# Reviewing a minibinder against an Algoriphagus DUF3124 protein

The target is a DUF3124 domain-containing protein from Algoriphagus, and the sequence used may be just one domain of it.

Target sequence: MIGKMITSPQKAIIGVFLLFSLSACSKEGIQVELAEIKNNLVLFAVENHTDQDIYSIEFEITYYSTDKSLLKIDTVAYSKTTDVSGNIFPFVKVGEETTITYSMPQETSSASARVLEFKTE

The site lies mostly on β-strands, where target L41, L43, V76 and Y78 offer nonpolar surface among charged side chains, hydroxyls and exposed backbone. The binder is a helical minibinder of 65 residues.

Starting design: EEEEEEEETFAYLQRLIEEIGKLIKKNGGDEAEFQNIANKIRYLLFKGKDEEAIKYAEEVLKKYQ

Predicted structure:
Amino acid sequence: MIGKMITSPQKAIIGVFLLFSLSACSKEGIQVELAEIKNNLVLFAVENHTDQDIYSIEFEITYYSTDKSLLKIDTVAYSKTTDVSGNIFPFVKVGEETTITYSMPQETSSASARVLEFKTE
Amino acid sequence: EEEEEEEETFAYLQRLIEEIGKLIKKNGGDEAEFQNIANKIRYLLFKGKDEEAIKYAEEVLKKYQ
Repeated sequence: MIGKMITSPQKAIIGVFLLFSLSACSKEGIQVELAEIKNNLVLFAVENHTDQDIYSIEFEITYYSTDKSLLKIDTVAYSKTTDVSGNIFPFVKVGEETTITYSMPQETSSASARVLEFKTE
Repeated sequence: EEEEEEEETFAYLQRLIEEIGKLIKKNGGDEAEFQNIANKIRYLLFKGKDEEAIKYAEEVLKKYQ
């Protein structure tokens, strides 16, 4: 077993890595991640980890080409909806997930989004 | 071919989204209301639910006319 290095740090590194991953999320309480790109559309998953329903929200969407060059930055806002019966639904309820789907420029290879602002009322 | 049919549906829905945006603006609605509606239409299209996307878009058009 000559090619094996016996080190204590590898076991400790695994444990520390998991702790870092957990501590890095939820600063704003709203998590946004790219889920899929298809047919000139980007799909983002939006998770509400705050303690309140979100009634309006504004995102900054950044698009990148294959070589990771910046293609465009868009700002988009979403709000509560009202059904035909007059019932009001927040953009995303506390503890739930929703999606936003937005048109992307041609040649987009990847995208990211961040929350600029949101309201709970 | 299926690709041509998908492009025709995509183009039709883009036209409906544009008309909805015009109607919402005419009725004093804001950009967030339009984007919520557009978001749902695009999501249905993204999932391949073309008939549902068309039905919803046409229902919204009727509401705002």

Its second helix lies across the site. Binder A32, Q35 and N36 meet the target stretch from V76 to T81, binder N39 hydrogen-bonds to the backbone of target T99 and T101, and binder R42, Y43 and F46 cover the area around target L41 and L43.

All structures and outcomes here come from computational prediction, not from an assay. Each variant is built on and compared with the reference, meaning the best design so far. Substitutions are always in the binder.

## The first helix and the patch around target L41

I24->V in the binder is expected to raise affinity for the target. Neither side chain at this first-helix position touches the target steadily. Elsewhere, binder A32 gains contact with target S79, and binder N39 adds hydrogen bonds to target T101. The smaller valine may let the helices settle differently, but the contacts do not establish a cause. V24 is carried forward.

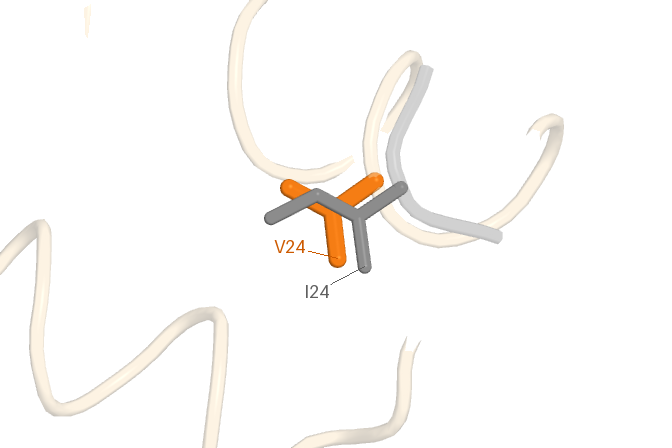
I24->V, with the old side chain gray and the new one orange; target residues, blue in these close-ups, are too distant to appear here. Each close-up shows one of several predicted models, with close polar atoms joined by dashes; some don't hold up in repeat predictions, and the text doesn't count them.

R42->Y together with G48->E likely favors complex formation. Tyrosine keeps the arginine's packing on target L41 and T101 and extends to S103, as might suit a broad ring lying on a sheet. In the binder's loop, E48 forms a salt bridge with target K38 where glycine had no lasting contact. Binder F10 also reaches target N40, while binder N36 and N39 give up some contacts. Either substitution could account for the gain, and both enter the reference.

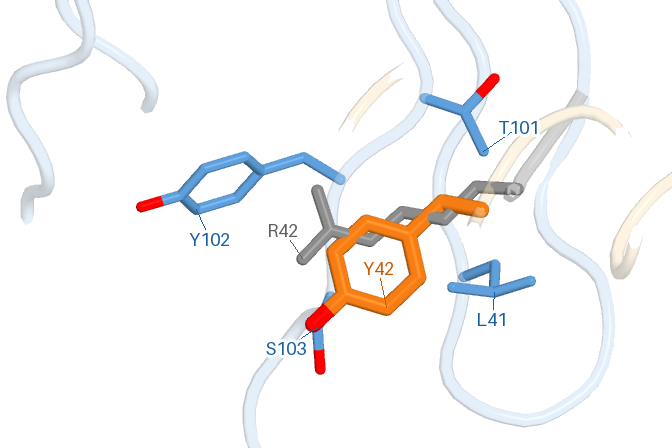
R42->Y beside target L41, T101, Y102 and S103.

If the binder is given Q14->E and E31->D, it will likely bind the target no differently. In the first helix, glutamate hydrogen-bonds to target S103 just as glutamine does. In the second, shortening residue 31 removes only a glancing touch on target A77. Neither is adopted.

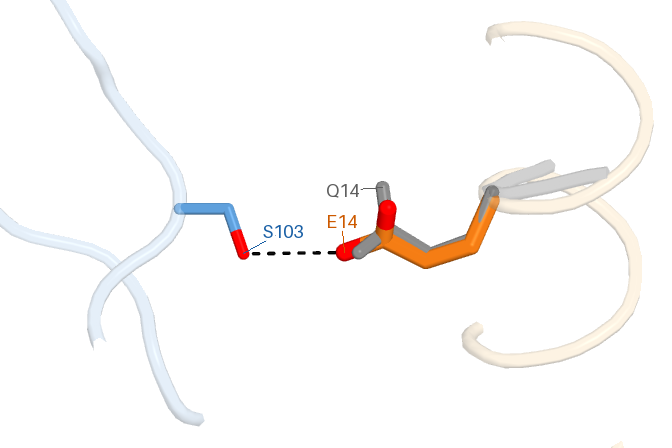
Q14->E beside target S103.

## The strand from target V76 to S79, and the outlying positions

As far as predicted binding goes, L16->K with Q35->H is strongly beneficial. Residue 16 stays clear of the target in both forms. H35 keeps the glutamine's packing on target V76 and Y78, adds Y102, and hydrogen-bonds to the backbone of A77. Binder Y42 now reaches target Y102 too, though binder N36 leaves target T81. A flat ring with polar nitrogens plausibly suits this mix of tyrosines and exposed backbone, but this variant cannot separate the two substitutions. Both join the reference.

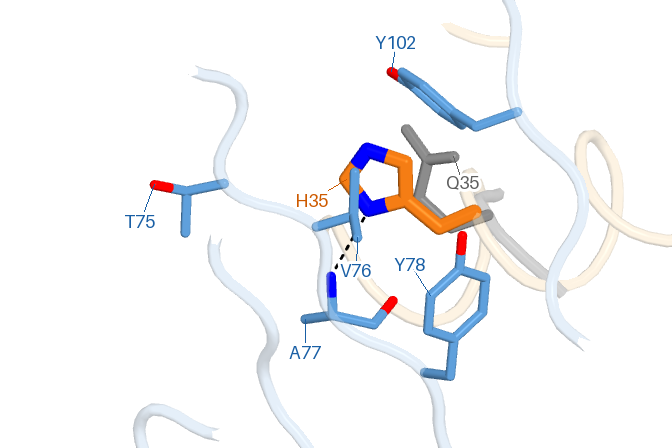
Q35->H among target T75, V76, A77, Y78 and Y102.

Following N36->T, this binder is predicted to bind the target less tightly. Asparagine hydrogen-bonds to both the backbone and the side chain of target S79, whereas threonine here keeps only the backbone bond. Binder H35 loses its bond to target A77 and binder Y42 its contact with target Y102, although binder N39 gains a bond to the backbone of target T99. A β-branched residue may disturb how this turn of helix sits. N36 stays.

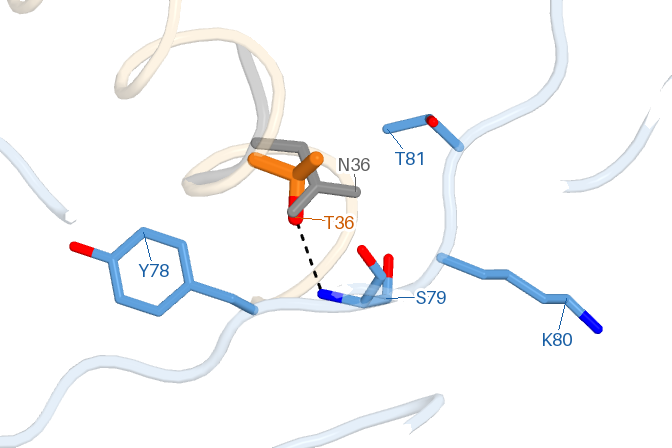
N36->T beside target Y78, S79, K80 and T81.

If E18->A and K47->L go ahead, the reference is expected to be matched as a binder of the target. Neither position, one in each helix, engages the target before or after, so the lost charges have no evident partners there. The reference is unchanged.

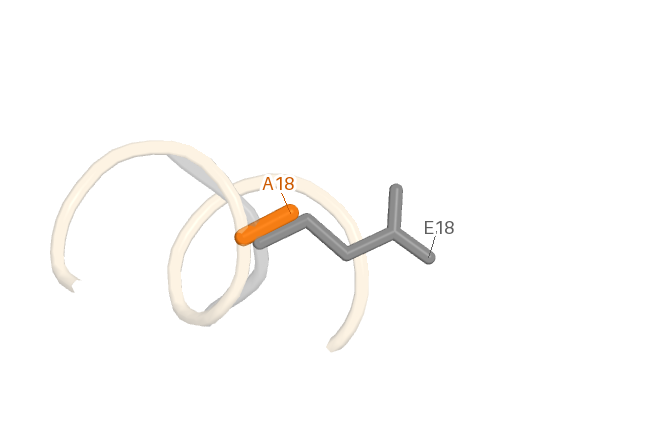
E18->A, with no target residue near enough to draw.

Q14->E alone is expected to leave affinity for the target intact. The hydrogen bond to target S103 persists, consistent with a serine hydroxyl being able to donate to either an amide or a carboxylate. Q14 is retained.

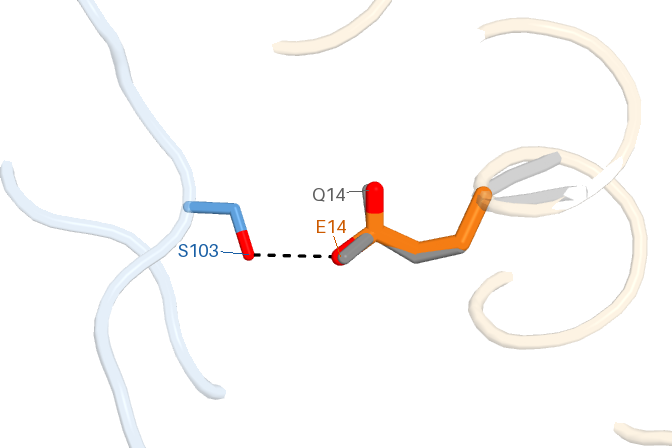
Q14->E next to target S103.

## Around target Y102 and its neighboring strands

E6->Q with H35->Q likely disfavors complex formation, and strongly so. Residue 6, in the first helix, has no steady contact either way. Q35 still packs on target V76 and Y78 but lacks the histidine's Y102 contact and A77 backbone bond. Binder Y42 also loses target Y102, while binder N36 regains target T81. This reverses the contact changes seen when histidine arrived, which points to position 35. The variant is dropped.

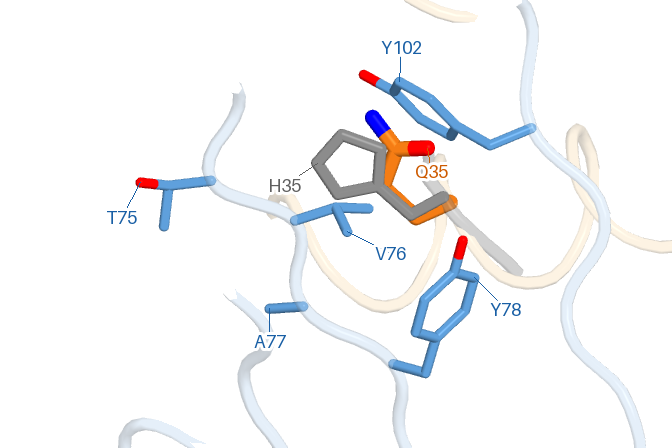
H35->Q among target T75, V76, A77, Y78 and Y102.

If the binder is given Y42->H, it will likely bind the target much worse. The smaller ring still covers target L41 and T101 but falls short of Y102 and S103, and binder H35 loses target Y102 as well. Aromatic character alone seems insufficient, and the tyrosine's reach probably matters. Y42 stays.

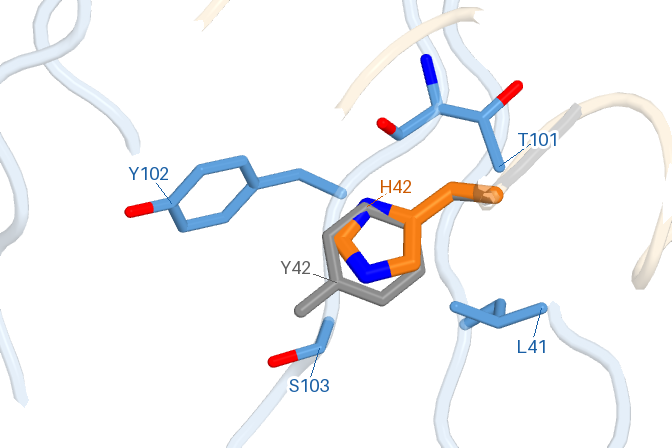
Y42->H beside target L41, T101, Y102 and S103.

For modelled binding, E18->A by itself is neutral. Neither side chain meets the target, in agreement with the earlier paired variant, and the substitution is not kept.

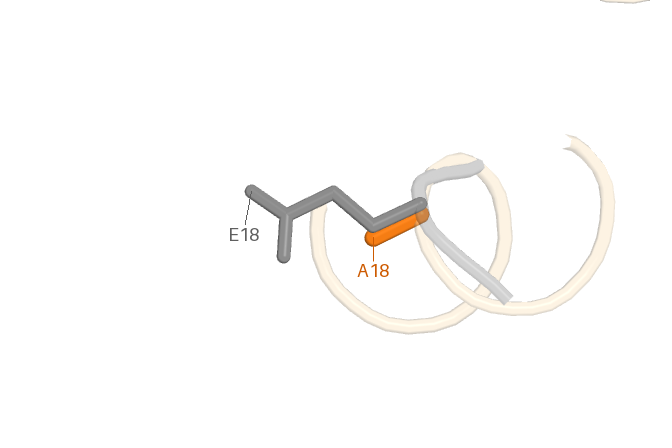
E18->A, with no target residue in close range.

Following Y12->L and H35->Q, this binder is predicted to hold the target far less tightly. Position 12 of the first helix makes no steady target contact with either residue. Glutamine at 35 again forfeits the bond to target A77, and both it and binder Y42 lose target Y102. New contacts from binder N36 to target S79 and from binder N39 to target T99 apparently do not compensate. The reference stands.

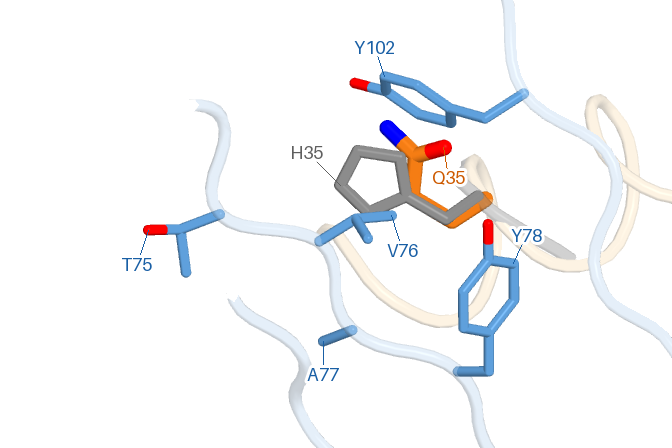
H35->Q near target V76, A77, Y78 and Y102.

If E7->Q and N36->T go ahead, the reference is expected to remain the better binder. Residue 7, in the first helix, stays off the interface. This time threonine keeps both kinds of hydrogen bond to target S79, so a missing serine bond cannot be the whole explanation for its cost. What recurs is the loss of the bond from binder H35 to target A77, suggesting an effect on the neighboring residue. Binder F10 also leaves target N40.

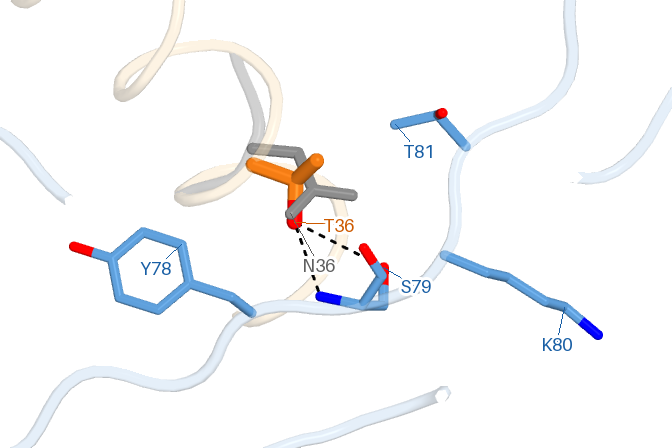
N36->T near target Y78, S79, K80 and T81.

Y42->R in the binder is expected to lower affinity for the target sharply. Tyrosine spans target L41, T101, Y102 and S103, but with arginine the complex has no reliable predicted arrangement, so no replacement contacts can be described. Although the starting design carries arginine here, the current reference appears to depend on the tyrosine, which it keeps.

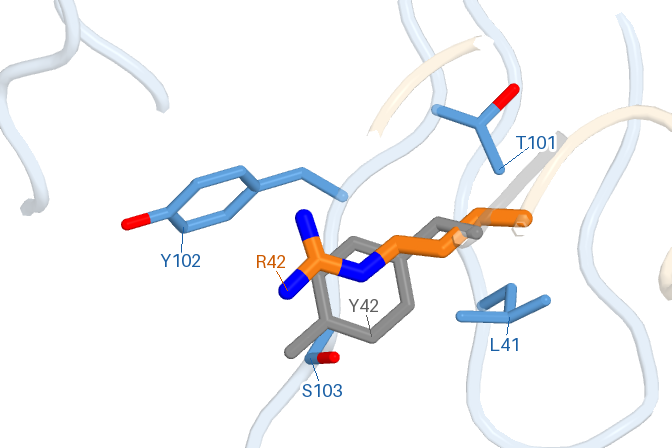
Y42->R with target L41, T101, Y102 and S103.

## Target A77 and S79, and the margins of the site

E6->Q with N36->T likely disfavors complex formation. Q6 only brushes target N39, where glutamate had no steady contact. T36 bonds to the backbone of target S79 but not to its side chain, and binder H35 once more loses its bond to target A77. The result resembles that of N36->T alone, so threonine is the likelier cause. Neither substitution is kept.

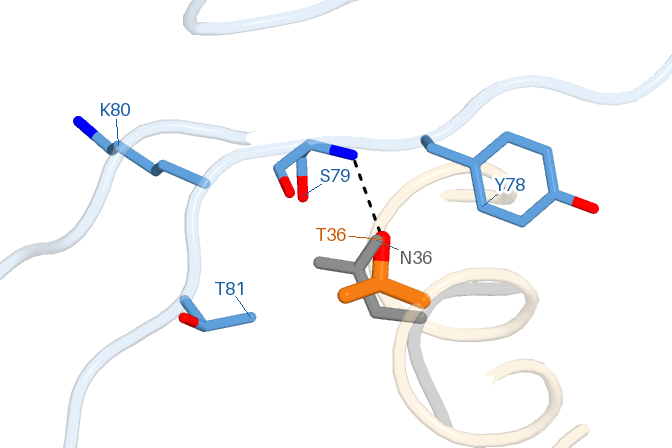
N36->T alongside target Y78, S79, K80 and T81.

If the binder is given Q14->E and H35->Q, it will likely bind the target far worse. E14 preserves the bond to target S103, while Q35 loses target A77 and Y102, and binder Y42 again parts from that tyrosine. Because Q14->E is neutral alone, this is the clearest evidence that the histidine itself matters. H35 stays.

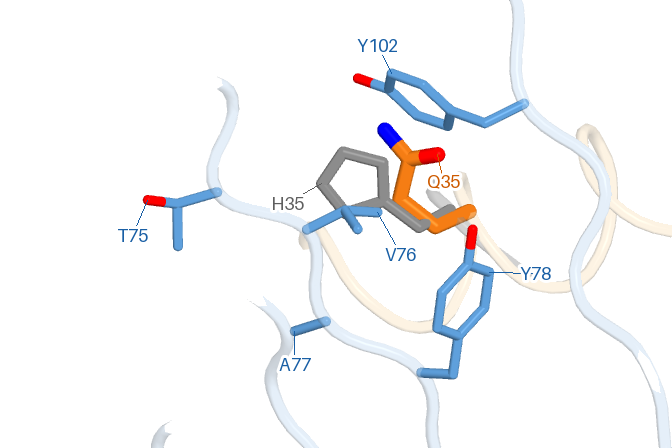
H35->Q facing target V76, A77, Y78 and Y102.

As far as computed binding goes, H35->Q with N36->T is severely detrimental. Q35 retains only its packing on target V76 and Y78, T36 retains only the backbone bond to target S79, and binder Y42 loses target Y102. Both hydrogen-bonding positions along this strand are thus diminished, and the variant is set aside.

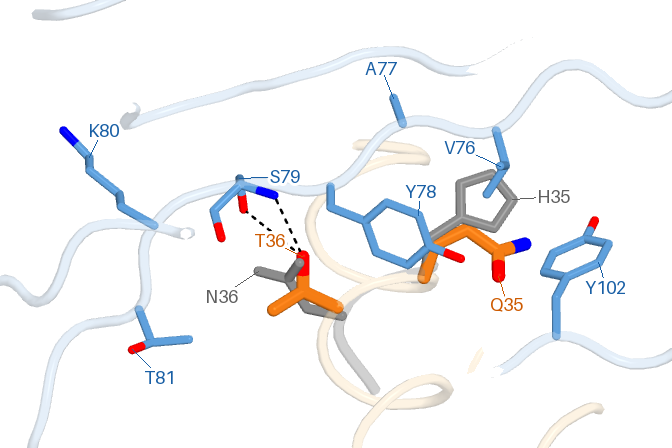
H35->Q and N36->T along target V76 to T81, with Y102 nearby.

Following A11->N and E19->Q, this binder is predicted to bind about as tightly as the reference. Both positions lie in the first helix, and neither new amide finds a steady target partner, just as the old side chains had none. They are not carried forward.

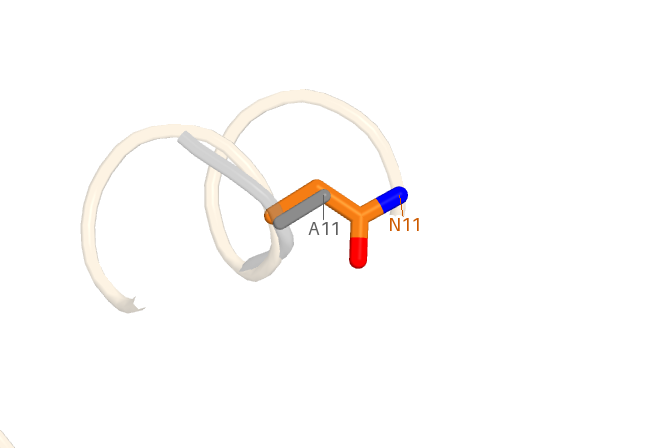
A11->N, with no target residue close enough to show.

If N36->H goes ahead, the reference is expected to be by far the better binder. Histidine keeps the backbone bond to target S79 and adds packing on Y78 and T81, but it loses the bond to the serine side chain, and binder A32 comes away from target A77. The ring may be too bulky to let the helix sit close, so added contact need not mean a better fit. N36 stays.

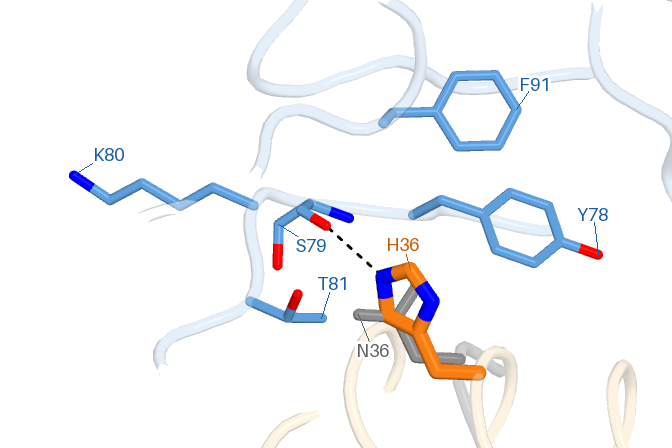
N36->H among target Y78, S79, K80, T81 and F91.

E31->K with F46->L in the binder is expected to leave affinity for the target intact. K31 exchanges a faint contact with target A77 for a salt bridge to target E58. L46 keeps the phenylalanine's packing on target E36, L41, L43 and T101 and its backbone hydrogen bond to K38, losing only the packing against that lysine. Both substitutions may be harmless, or a gain may offset a loss. The reference is unchanged.

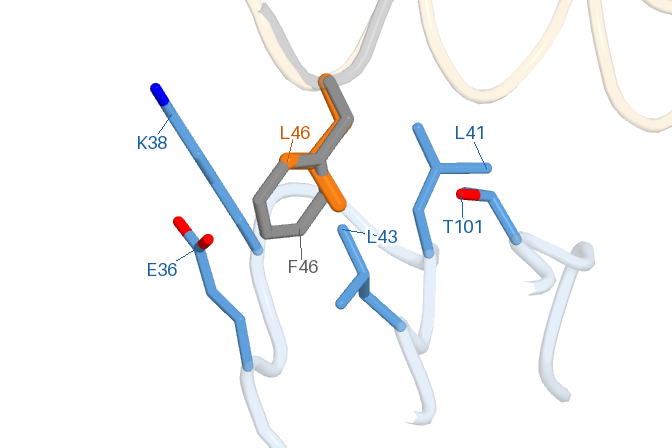
F46->L among target E36, K38, L41, L43 and T101.

## What the target asks of a binder

The best design carries L16->K, I24->V, Q35->H, R42->Y and G48->E. Its modelled interface is confident, and it is predicted to bind far better than the starting design.

Final design: EEEEEEEETFAYLQRKIEEIGKLVKKNGGDEAEFHNIANKIYYLLFKEKDEEAIKYAEEVLKKYQ

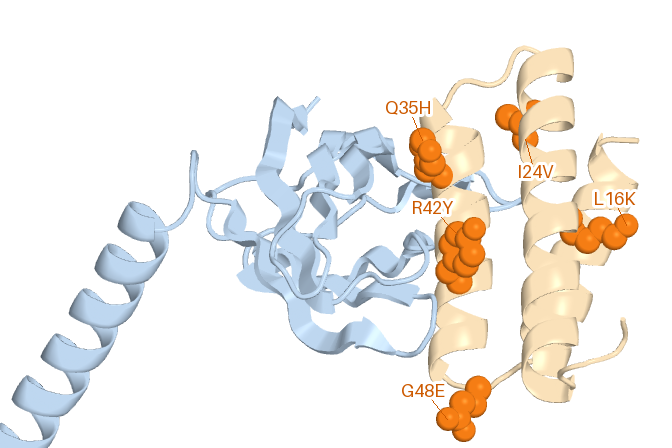
The whole final complex, with the target pale blue, the binder pale orange and the side chains that differ from the start as orange spheres.

The predictions favor a helix laid across the strands, with binder positions 35, 36 and 42 carrying the interface. Histidine at 35 combines packing on target V76, Y78 and Y102 with a bond to the A77 backbone. Tyrosine at 42 reaches from target L41 to Y102 and S103, and the two rings tend to gain and lose Y102 together. Position 36 favors asparagine, a compact, unbranched amide bonded to target S79.

Around this core, binder F46 supplies a hydrophobic side chain for target L41 and L43, and leucine is tolerated there at least alongside K31. Position 14 accepts glutamine or glutamate opposite target S103. Binder E48 pairs with target K38, though its separate contribution is untested, as are those of binder F10, A32, N39 and Y43.

The predictions argue against glutamine at 35, threonine or histidine at 36, and histidine or arginine at 42. Substitutions at binder 11, 18, 19 and 47 make little modelled difference, although V24 shows that a residue away from the target can still matter.